Fitting a helical minibinder to a bacterial PIN family toxin

The surface this binder covers runs across the target's helices and onto the neighbouring strands, mixing oily side chains with charged ones and exposed backbone. It belongs to a putative PIN family toxin component of a bacterial toxin-antitoxin system. The binder is a 70-residue miniprotein that lays two helices against it.

Target sequence: MKIVLDTNVLISSFLGTGNPRKIIDLWKNGEITLCLSREILQEYFKVLQRLSLTGEKELEEIAQLFATGYHTLFVNQPKNIKINLKNQEDIKLFECAFELKADLIVSGDKSVLNVREYFAIKVLSPTQFIDLYQKKLK

Starting binder: KMSKKKKMKKIMEIFFAGFLDSLDEILALAEKERNADEEEREKYRKERQEAGGKEFEKLFKKAKKEVEKQ

Modelled complex:
Amino acid sequence: MKIVLDTNVLISSFLGTGNPRKIIDLWKNGEITLCLSREILQEYFKVLQRLSLTGEKELEEIAQLFATGYHTLFVNQPKNIKINLKNQEDIKLFECAFELKADLIVSGDKSVLNVREYFAIKVLSPTQFIDLYQKKLK
Amino acid sequence: KMSKKKKMKKIMEIFFAGFLDSLDEILALAEKERNADEEEREKYRKERQEAGGKEFEKLFKKAKKEVEKQ
Repeated sequence: MKIVLDTNVLISSFLGTGNPRKIIDLWKNGEITLCLSREILQEYFKVLQRLSLTGEKELEEIAQLFATGYHTLFVNQPKNIKINLKNQEDIKLFECAFELKADLIVSGDKSVLNVREYFAIKVLSPTQFIDLYQKKLK
Repeated sequence: KMSKKKKMKKIMEIFFAGFLDSLDEILALAEKERNADEEEREKYRKERQEAGGKEFEKLFKKAKKEVEKQ
């Protein structure tokens, strides 16, 4: 299962427990694949630099996983796409997902969630994703 | 206490800046991987992962040394 993960979900996974954290744990276990572009990865690193609550060991581990491309698909600059969004900053999620043929975009942002579907790409909240994944395991 | 958290923050800042500067090579290998046929795709994926691993080792150790000098 290939997913694009909105930066806000990544942040939430490091600040607490719950469904955002479960998604990161699935990735660490090799059960899902992250889809990333240069722009999304730059945004991830910018946010991770500002988080002071993560332990030294976990920060080193995450940096290594990103650097080695652990269960990750990369694209430098995905092709532009035609999509009607109010927030142009969200276009990068869909461009990455479309170029890398991701199955899902996972976001808590209502403006992203309101798209619901773009071609074969579904947009889910963290809760919706975990509910889907848990049903698949049964 | 405060010194350890500040050290780690600086280490990560230096590491991420350095890794972003070297990202072009890794992304070029990722492009080759995406465009390769099934037989060669695993080759480029391994090359990309190895390049990223070597860069992590180099940059993370360098960042730690730079922060420890202060």

Every structure and outcome here comes from prediction, and none from measurement. Each design makes one or two swaps in the reference, meaning the best binder so far, and is compared with it. Swapped residues always belong to the binder.

Q: What happens with Leu27 to Ile in the first helix and Arg48 to Val in the second?

A: The design ranks lower, so the starting binder remains the reference. Ile27 keeps leucine's contacts with target Phe74 and Asn76 but loses Arg38. Arg48 hydrogen-bonds to the backbone of target Thr72 and leans on Phe74, while the short valine does neither. Either swap could be responsible.

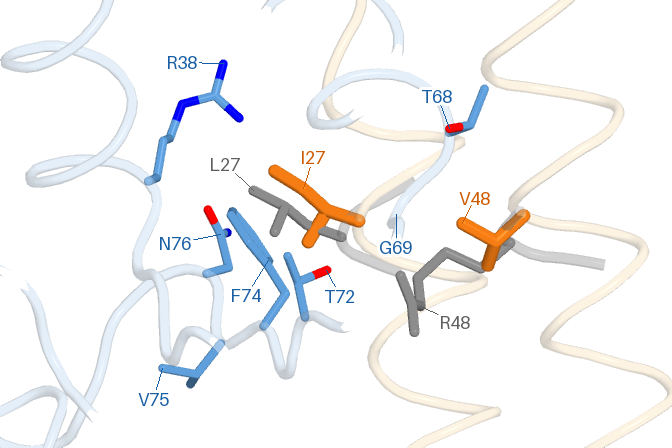
Leu27 to Ile and Arg48 to Val, with old side chains gray, new ones orange, and target residues including Arg38, Thr72 and Phe74 blue. Throughout, dashed lines are the polar contacts of just the one model drawn; the text follows the consensus of the predictions, so the two can differ.

Q: How does Phe16 to Val, in the first helix, fare?

A: It comes out far ahead in the prediction and becomes the reference. Phenylalanine touches target Phe45, Leu48, Gln49 and Ala63, whereas valine keeps just Phe45. However, binder Met12 now reaches target Leu48, binder Phe15 meets target Phe45, and binder Lys64 pairs with target Glu60. The ring may have been too bulky to let its neighbours settle.

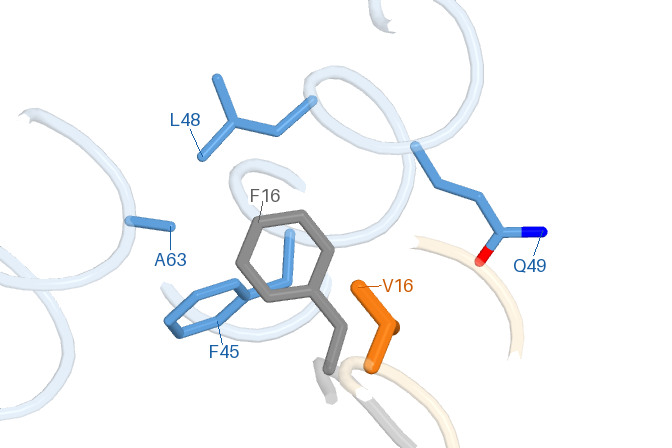
Phe16 to Val beside target Phe45, Leu48, Gln49 and Ala63.

Q: What about Met8 to Leu in the first helix with Gly52 to Leu in the second?

A: This is a far poorer predicted binder. Leu8 holds target Glu56 and Leu59 but loses methionine's contact with Glu60. Leu52 presses on target Ala67, which glycine only grazed. The binder shifts, and its Arg48 loses the bond to target Thr72. Added bulk at 52 may wedge the surfaces apart, though neither swap is tested alone.

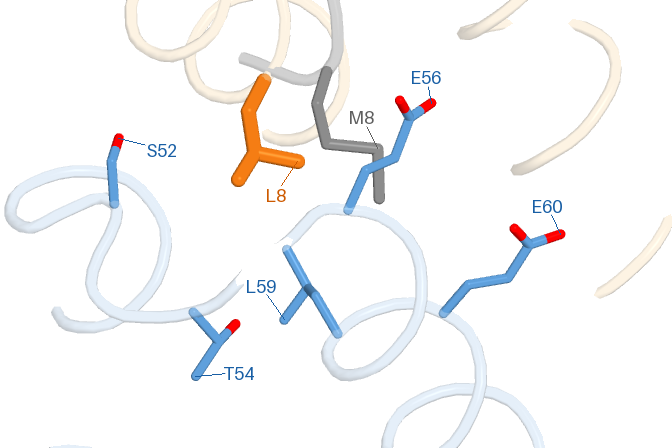
Met8 to Leu near target Glu56, Leu59 and Glu60.

Q: What does Lys9 to Arg do in the first helix?

A: The ranking hardly moves, and the reference stands. Lysine rests on target Leu53, while arginine only brushes Gln49 and Arg50, and binder Lys5 picks up target Ser52. The positive charge is preserved, and the lost contact seems dispensable.

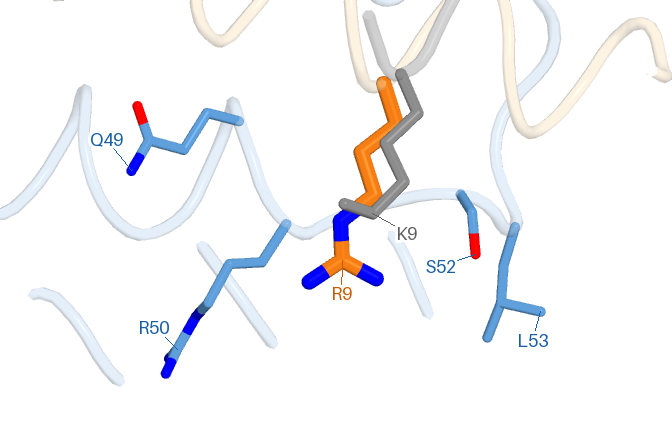
Lys9 to Arg near target Gln49, Arg50, Ser52 and Leu53.

Q: Where does Phe60 to Lys, in the second helix, land?

A: Far behind in the prediction. Like the ring it replaces, lysine lies against target Glu60, and it adds a salt bridge. But binder Lys64 loses its own bridge to that glutamate, and binder Arg48 lets go of the target Thr72 backbone. Trading one charge pair for another probably cannot repay the loss of a broad aromatic surface.

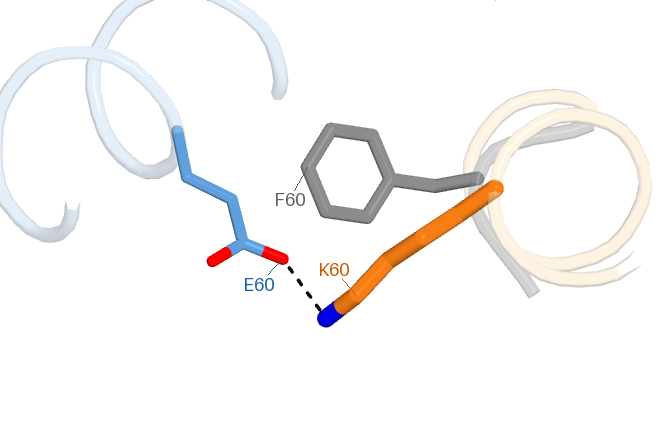
Phe60 to Lys beside target Glu60.

Q: And Lys64 to Gln, further along that helix?

A: It ranks about level, so the reference keeps lysine. Neutral glutamine gives up the salt bridge to target Glu60 and finds no lasting partner. That bridge apparently contributes little, as is common for charge pairs exposed to water.

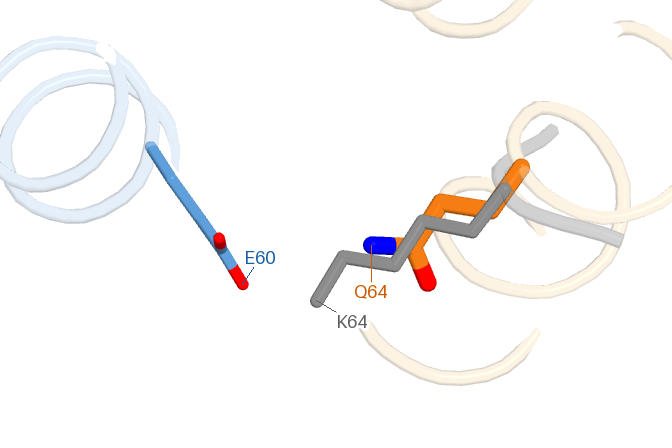
Lys64 to Gln near target Glu60.

Q: What follows from Arg48 to Gln in the second helix?

A: The design ranks far lower. Glutamine settles on target Thr68 and Gly69, abandoning the Thr72 backbone and Phe74 ring. Contacts along the binder's first helix also rearrange, with Met12 leaving target Leu48 and Phe15 leaving target Phe45. Arginine seems suited here because it can donate a hydrogen bond at long reach while lying against a ring.

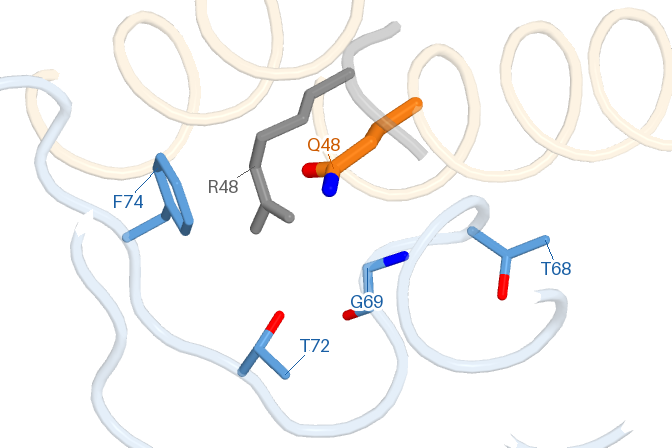
Arg48 to Gln with target Thr68, Gly69, Thr72 and Phe74.

Q: How do Arg34 to Leu in the first helix and Gln49 to Glu in the second perform together?

A: They roughly tie with the reference and are not kept. Leu34 loses the salt bridge to target Glu99 but retains Val75 and adds Leu100. Binder Glu49 lacks the amide that donated a hydrogen bond to the backbone of target Gly69. Either these polar links matter little, or the new oily contact offsets them.

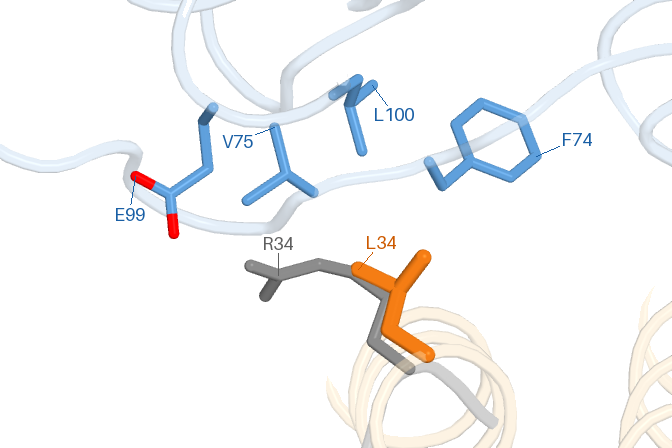
Arg34 to Leu near target Val75, Glu99 and Leu100.

Q: What if the only swap is Gln49 to Leu?

A: The prediction is essentially unchanged, and the reference stays. Leucine cannot hydrogen-bond to target Gly69 and only skims it and Thr68. Elsewhere, binder Met12 gains target Ala63 and binder Lys64 loses its salt bridge. The bond from binder position 49 looks optional.

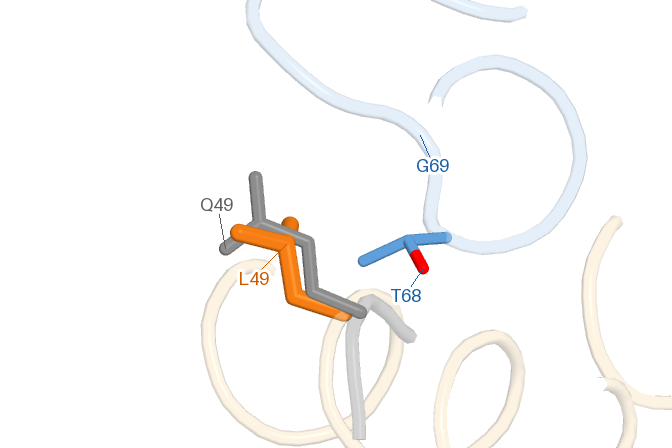
Gln49 to Leu beside target Thr68 and Gly69.

Q: What comes of Val16 to Ala with Arg34 to Gln, both in the first helix?

A: The pair falls far behind in the prediction. Alanine still touches target Phe45, but has less surface to offer. Gln34 exchanges target Val75 and Glu99 for a bond to the Phe74 backbone, while binder Arg48 moves from target Thr72 and Phe74 to Gly69. An underfilled position 16 or the displaced arginine could explain the drop, and the swaps cannot be separated.

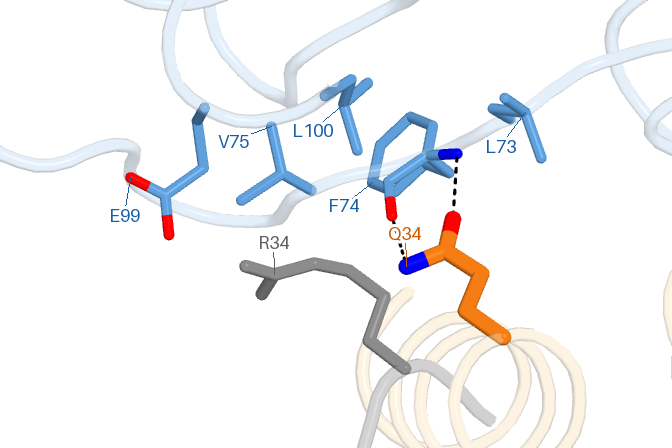
Arg34 to Gln near target Phe74, Val75 and Glu99.

Q: How about Lys4 to Glu, early in the first helix, with Arg48 to Lys?

A: This is a poorer predicted binder. Glu4 puts a negative charge near target Glu56, which lysine scarcely touched. Lys48 stays positive but bonds to the backbone of target Gly69, leaving Thr72 and Phe74. Both charge repulsion and the loss of arginine's flat, branched tip are plausible costs.

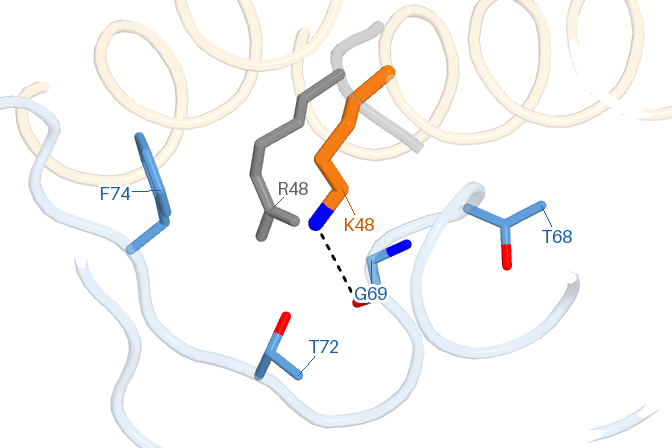
Arg48 to Lys with target Gly69, Thr72 and Phe74.

Q: What does Arg48 to Met do on its own?

A: It ranks lower. Methionine preserves the packing against target Phe74 but cannot donate the hydrogen bond to Thr72. Binder Arg45 steps in, bonding to the backbone of target Gly69 and Thr72, which may soften the loss without fully replacing Arg48.

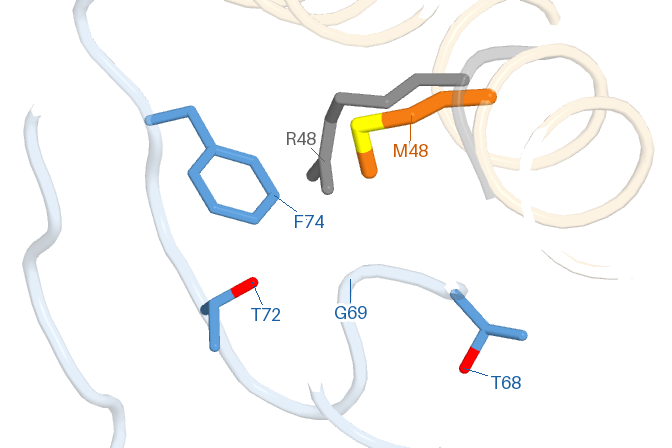
Arg48 to Met with target Gly69, Thr72 and Phe74.

Q: Where do Val16 to Ile and Glu31 to Tyr, both in the first helix, leave the design?

A: About even with the reference, which is retained. Isoleucine sits on target Phe45 as valine does, suggesting room for a slightly larger branched side chain. Tyr31 gives up glutamate's contact with target Asn76 and makes no stable replacement.

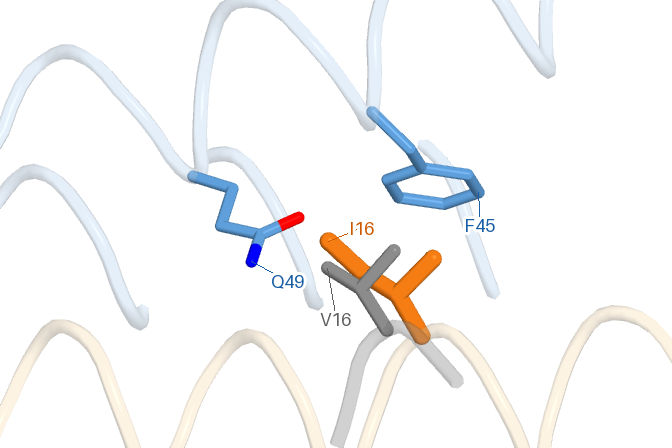
Val16 to Ile beside target Phe45 and Gln49.

Q: What happens with Leu20 to Tyr and Leu27 to Phe, along the same helix?

A: The design ranks higher and becomes the reference, carrying Val16 with it. Where Leu20 touched target Gln42, tyrosine also bonds to its backbone and reaches Phe45. Phe27 keeps target Arg38, Phe74 and Asn76 and extends to Ser37, Leu41 and Val75. The rings appear to fill space the leucines left open, though their separate contributions are unknown.

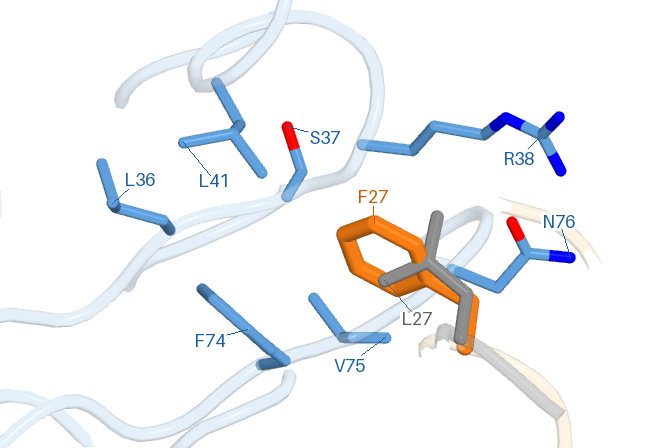
Leu27 to Phe among target Ser37, Arg38, Leu41, Phe74, Val75 and Asn76.

Q: How do Phe56 to Met and Lys64 to Arg fare in the second helix?

A: They make a much poorer predicted binder. Met56 retains target Ala63, Gln64 and Ala67 but loses Glu60, and binder Phe19 comes off target Ala67. Arg64 bridges to target Glu56 as well as Glu60. Losing the ring's flat packing surface is a plausible cause, although the arginine could contribute too.

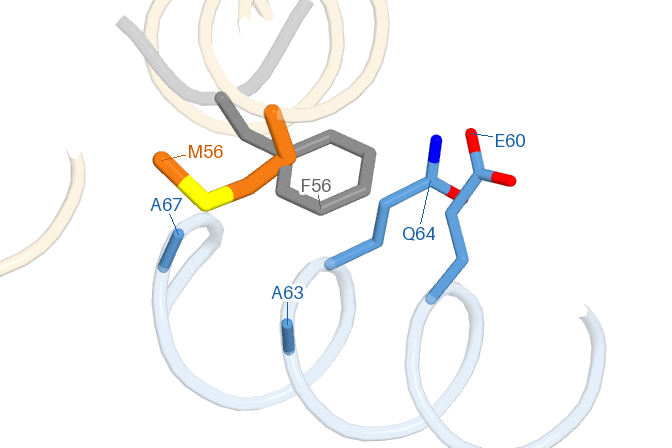
Phe56 to Met against target Glu60, Ala63, Gln64 and Ala67.

Q: What about Phe27 to Leu with Glu31 to Ala, in the first helix?

A: This design ranks far lower. Leucine no longer reaches target Ser37, Leu41 or Val75, and alanine drops glutamate's packing and backbone hydrogen bond at target Asn76. Binder Ile26 also leaves target Phe74. Together the smaller side chains seem to leave this region poorly covered.

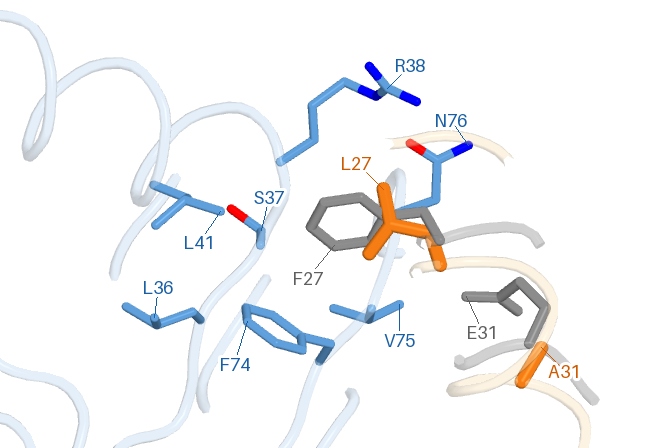
Phe27 to Leu and Glu31 to Ala near target Ser37, Leu41, Val75 and Asn76.

Q: What is the effect of Lys5 to Arg and Arg34 to Val, at opposite ends of the first helix?

A: The ranking is much the same, and neither is adopted. Binder position 5 moves from target Leu53 to Ser52. Val34 loses target Val75 and the Glu99 salt bridge, only grazing Phe74 and Leu100. Once again, that bridge appears expendable.

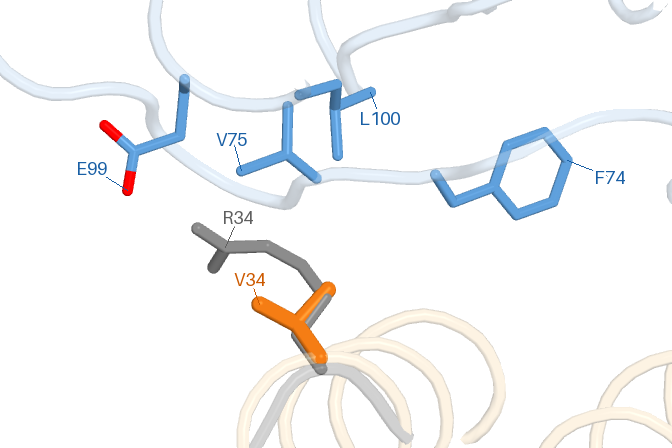
Arg34 to Val near target Phe74, Val75, Glu99 and Leu100.

Q: And Glu13 to Lys with Glu31 to Ala, also in the first helix?

A: They finish about level, leaving the reference in place. Binder position 13 hardly meets target Gln49 with either charge. Ala31 again loses target Asn76, this time at no evident cost. That points toward the removal of Phe27 as the larger problem in the earlier design containing Ala31.

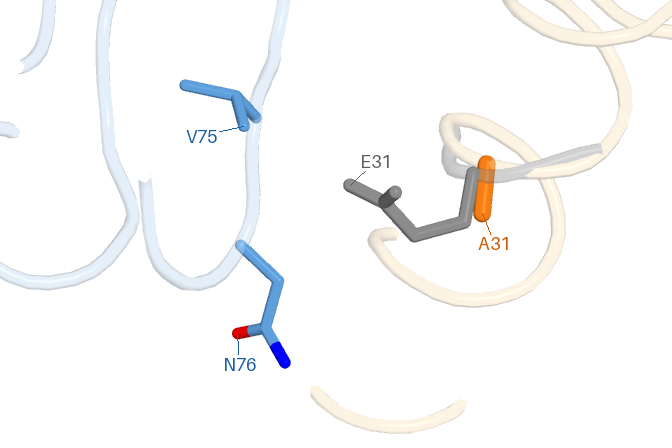
Glu31 to Ala beside target Val75 and Asn76.

Q: What results from Phe27 to Leu in the first helix and Phe56 to Tyr in the second?

A: The design comes out behind in the prediction. Leu27 again surrenders target Ser37, Leu41 and Val75. Tyr56 keeps target Ala63, Gln64 and Ala67, and trades packing on Glu60 for a bond to its backbone. Both designs that restore Leu27 rank lower, which supports a role for the ring without isolating it.

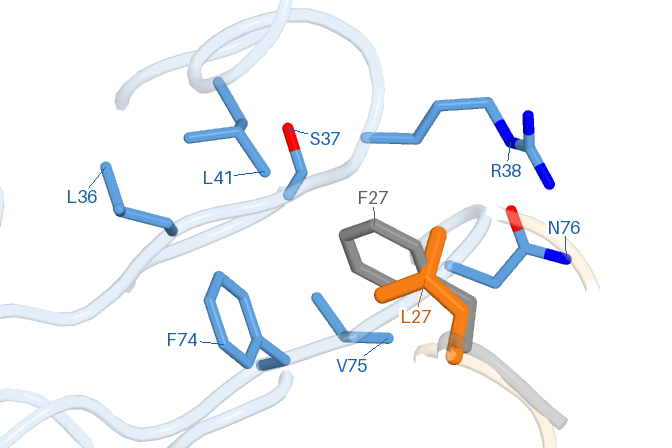
Phe27 to Leu among target Ser37, Arg38, Leu41, Phe74 and Val75.

The best design overall carries Phe16 to Val, Leu20 to Tyr and Leu27 to Phe. It is a far better predicted binder than the start, and its interface is modelled with confidence.

Final binder: KMSKKKKMKKIMEIFVAGFYDSLDEIFALAEKERNADEEEREKYRKERQEAGGKEFEKLFKKAKKEVEKQ

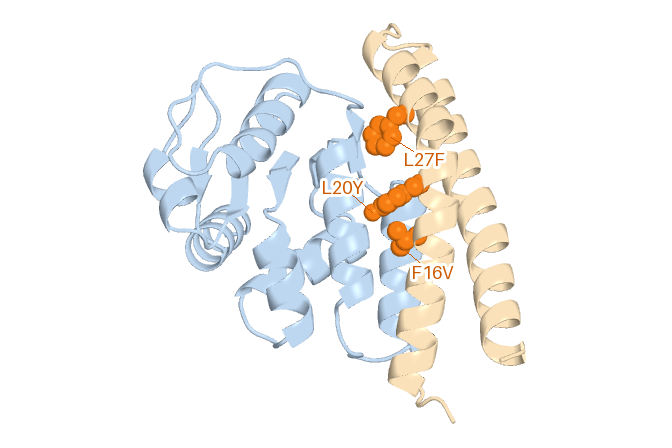
The final complex, with the target pale blue, the binder pale orange and the side chains that differ from the start as orange spheres.

So what does this target want? Along the binder's first helix, the predictions favor a largely hydrophobic face with carefully matched sizes. Position 16 suits a modest branched side chain against target Phe45: valine ranks far above phenylalanine, and isoleucine appears tolerated. Binder Met12, Phe15 and Phe19 pack around it. Further along, larger rings are favored as a pair, with Tyr20 bonding to the backbone of target Gln42 and Phe27 spanning the target's helix and strand near Leu41 and Phe74.

On the second helix, the predictions favor Arg48, which reaches both the backbone of target Thr72 and the Phe74 ring. Every design that replaces it ranks lower. They also favor binder Phe60 over lysine and, less certainly, keeping Phe56.

Binder positions 9, 13, 31, 34, 49 and 64 each accept some change with little predicted effect. The moves to avoid are giving up aromatic packing for a salt bridge, crowding position 16 and disturbing Arg48. Paired swaps also suggest caution about alanine at 16, bulk at 52 and a negative charge near target Glu56.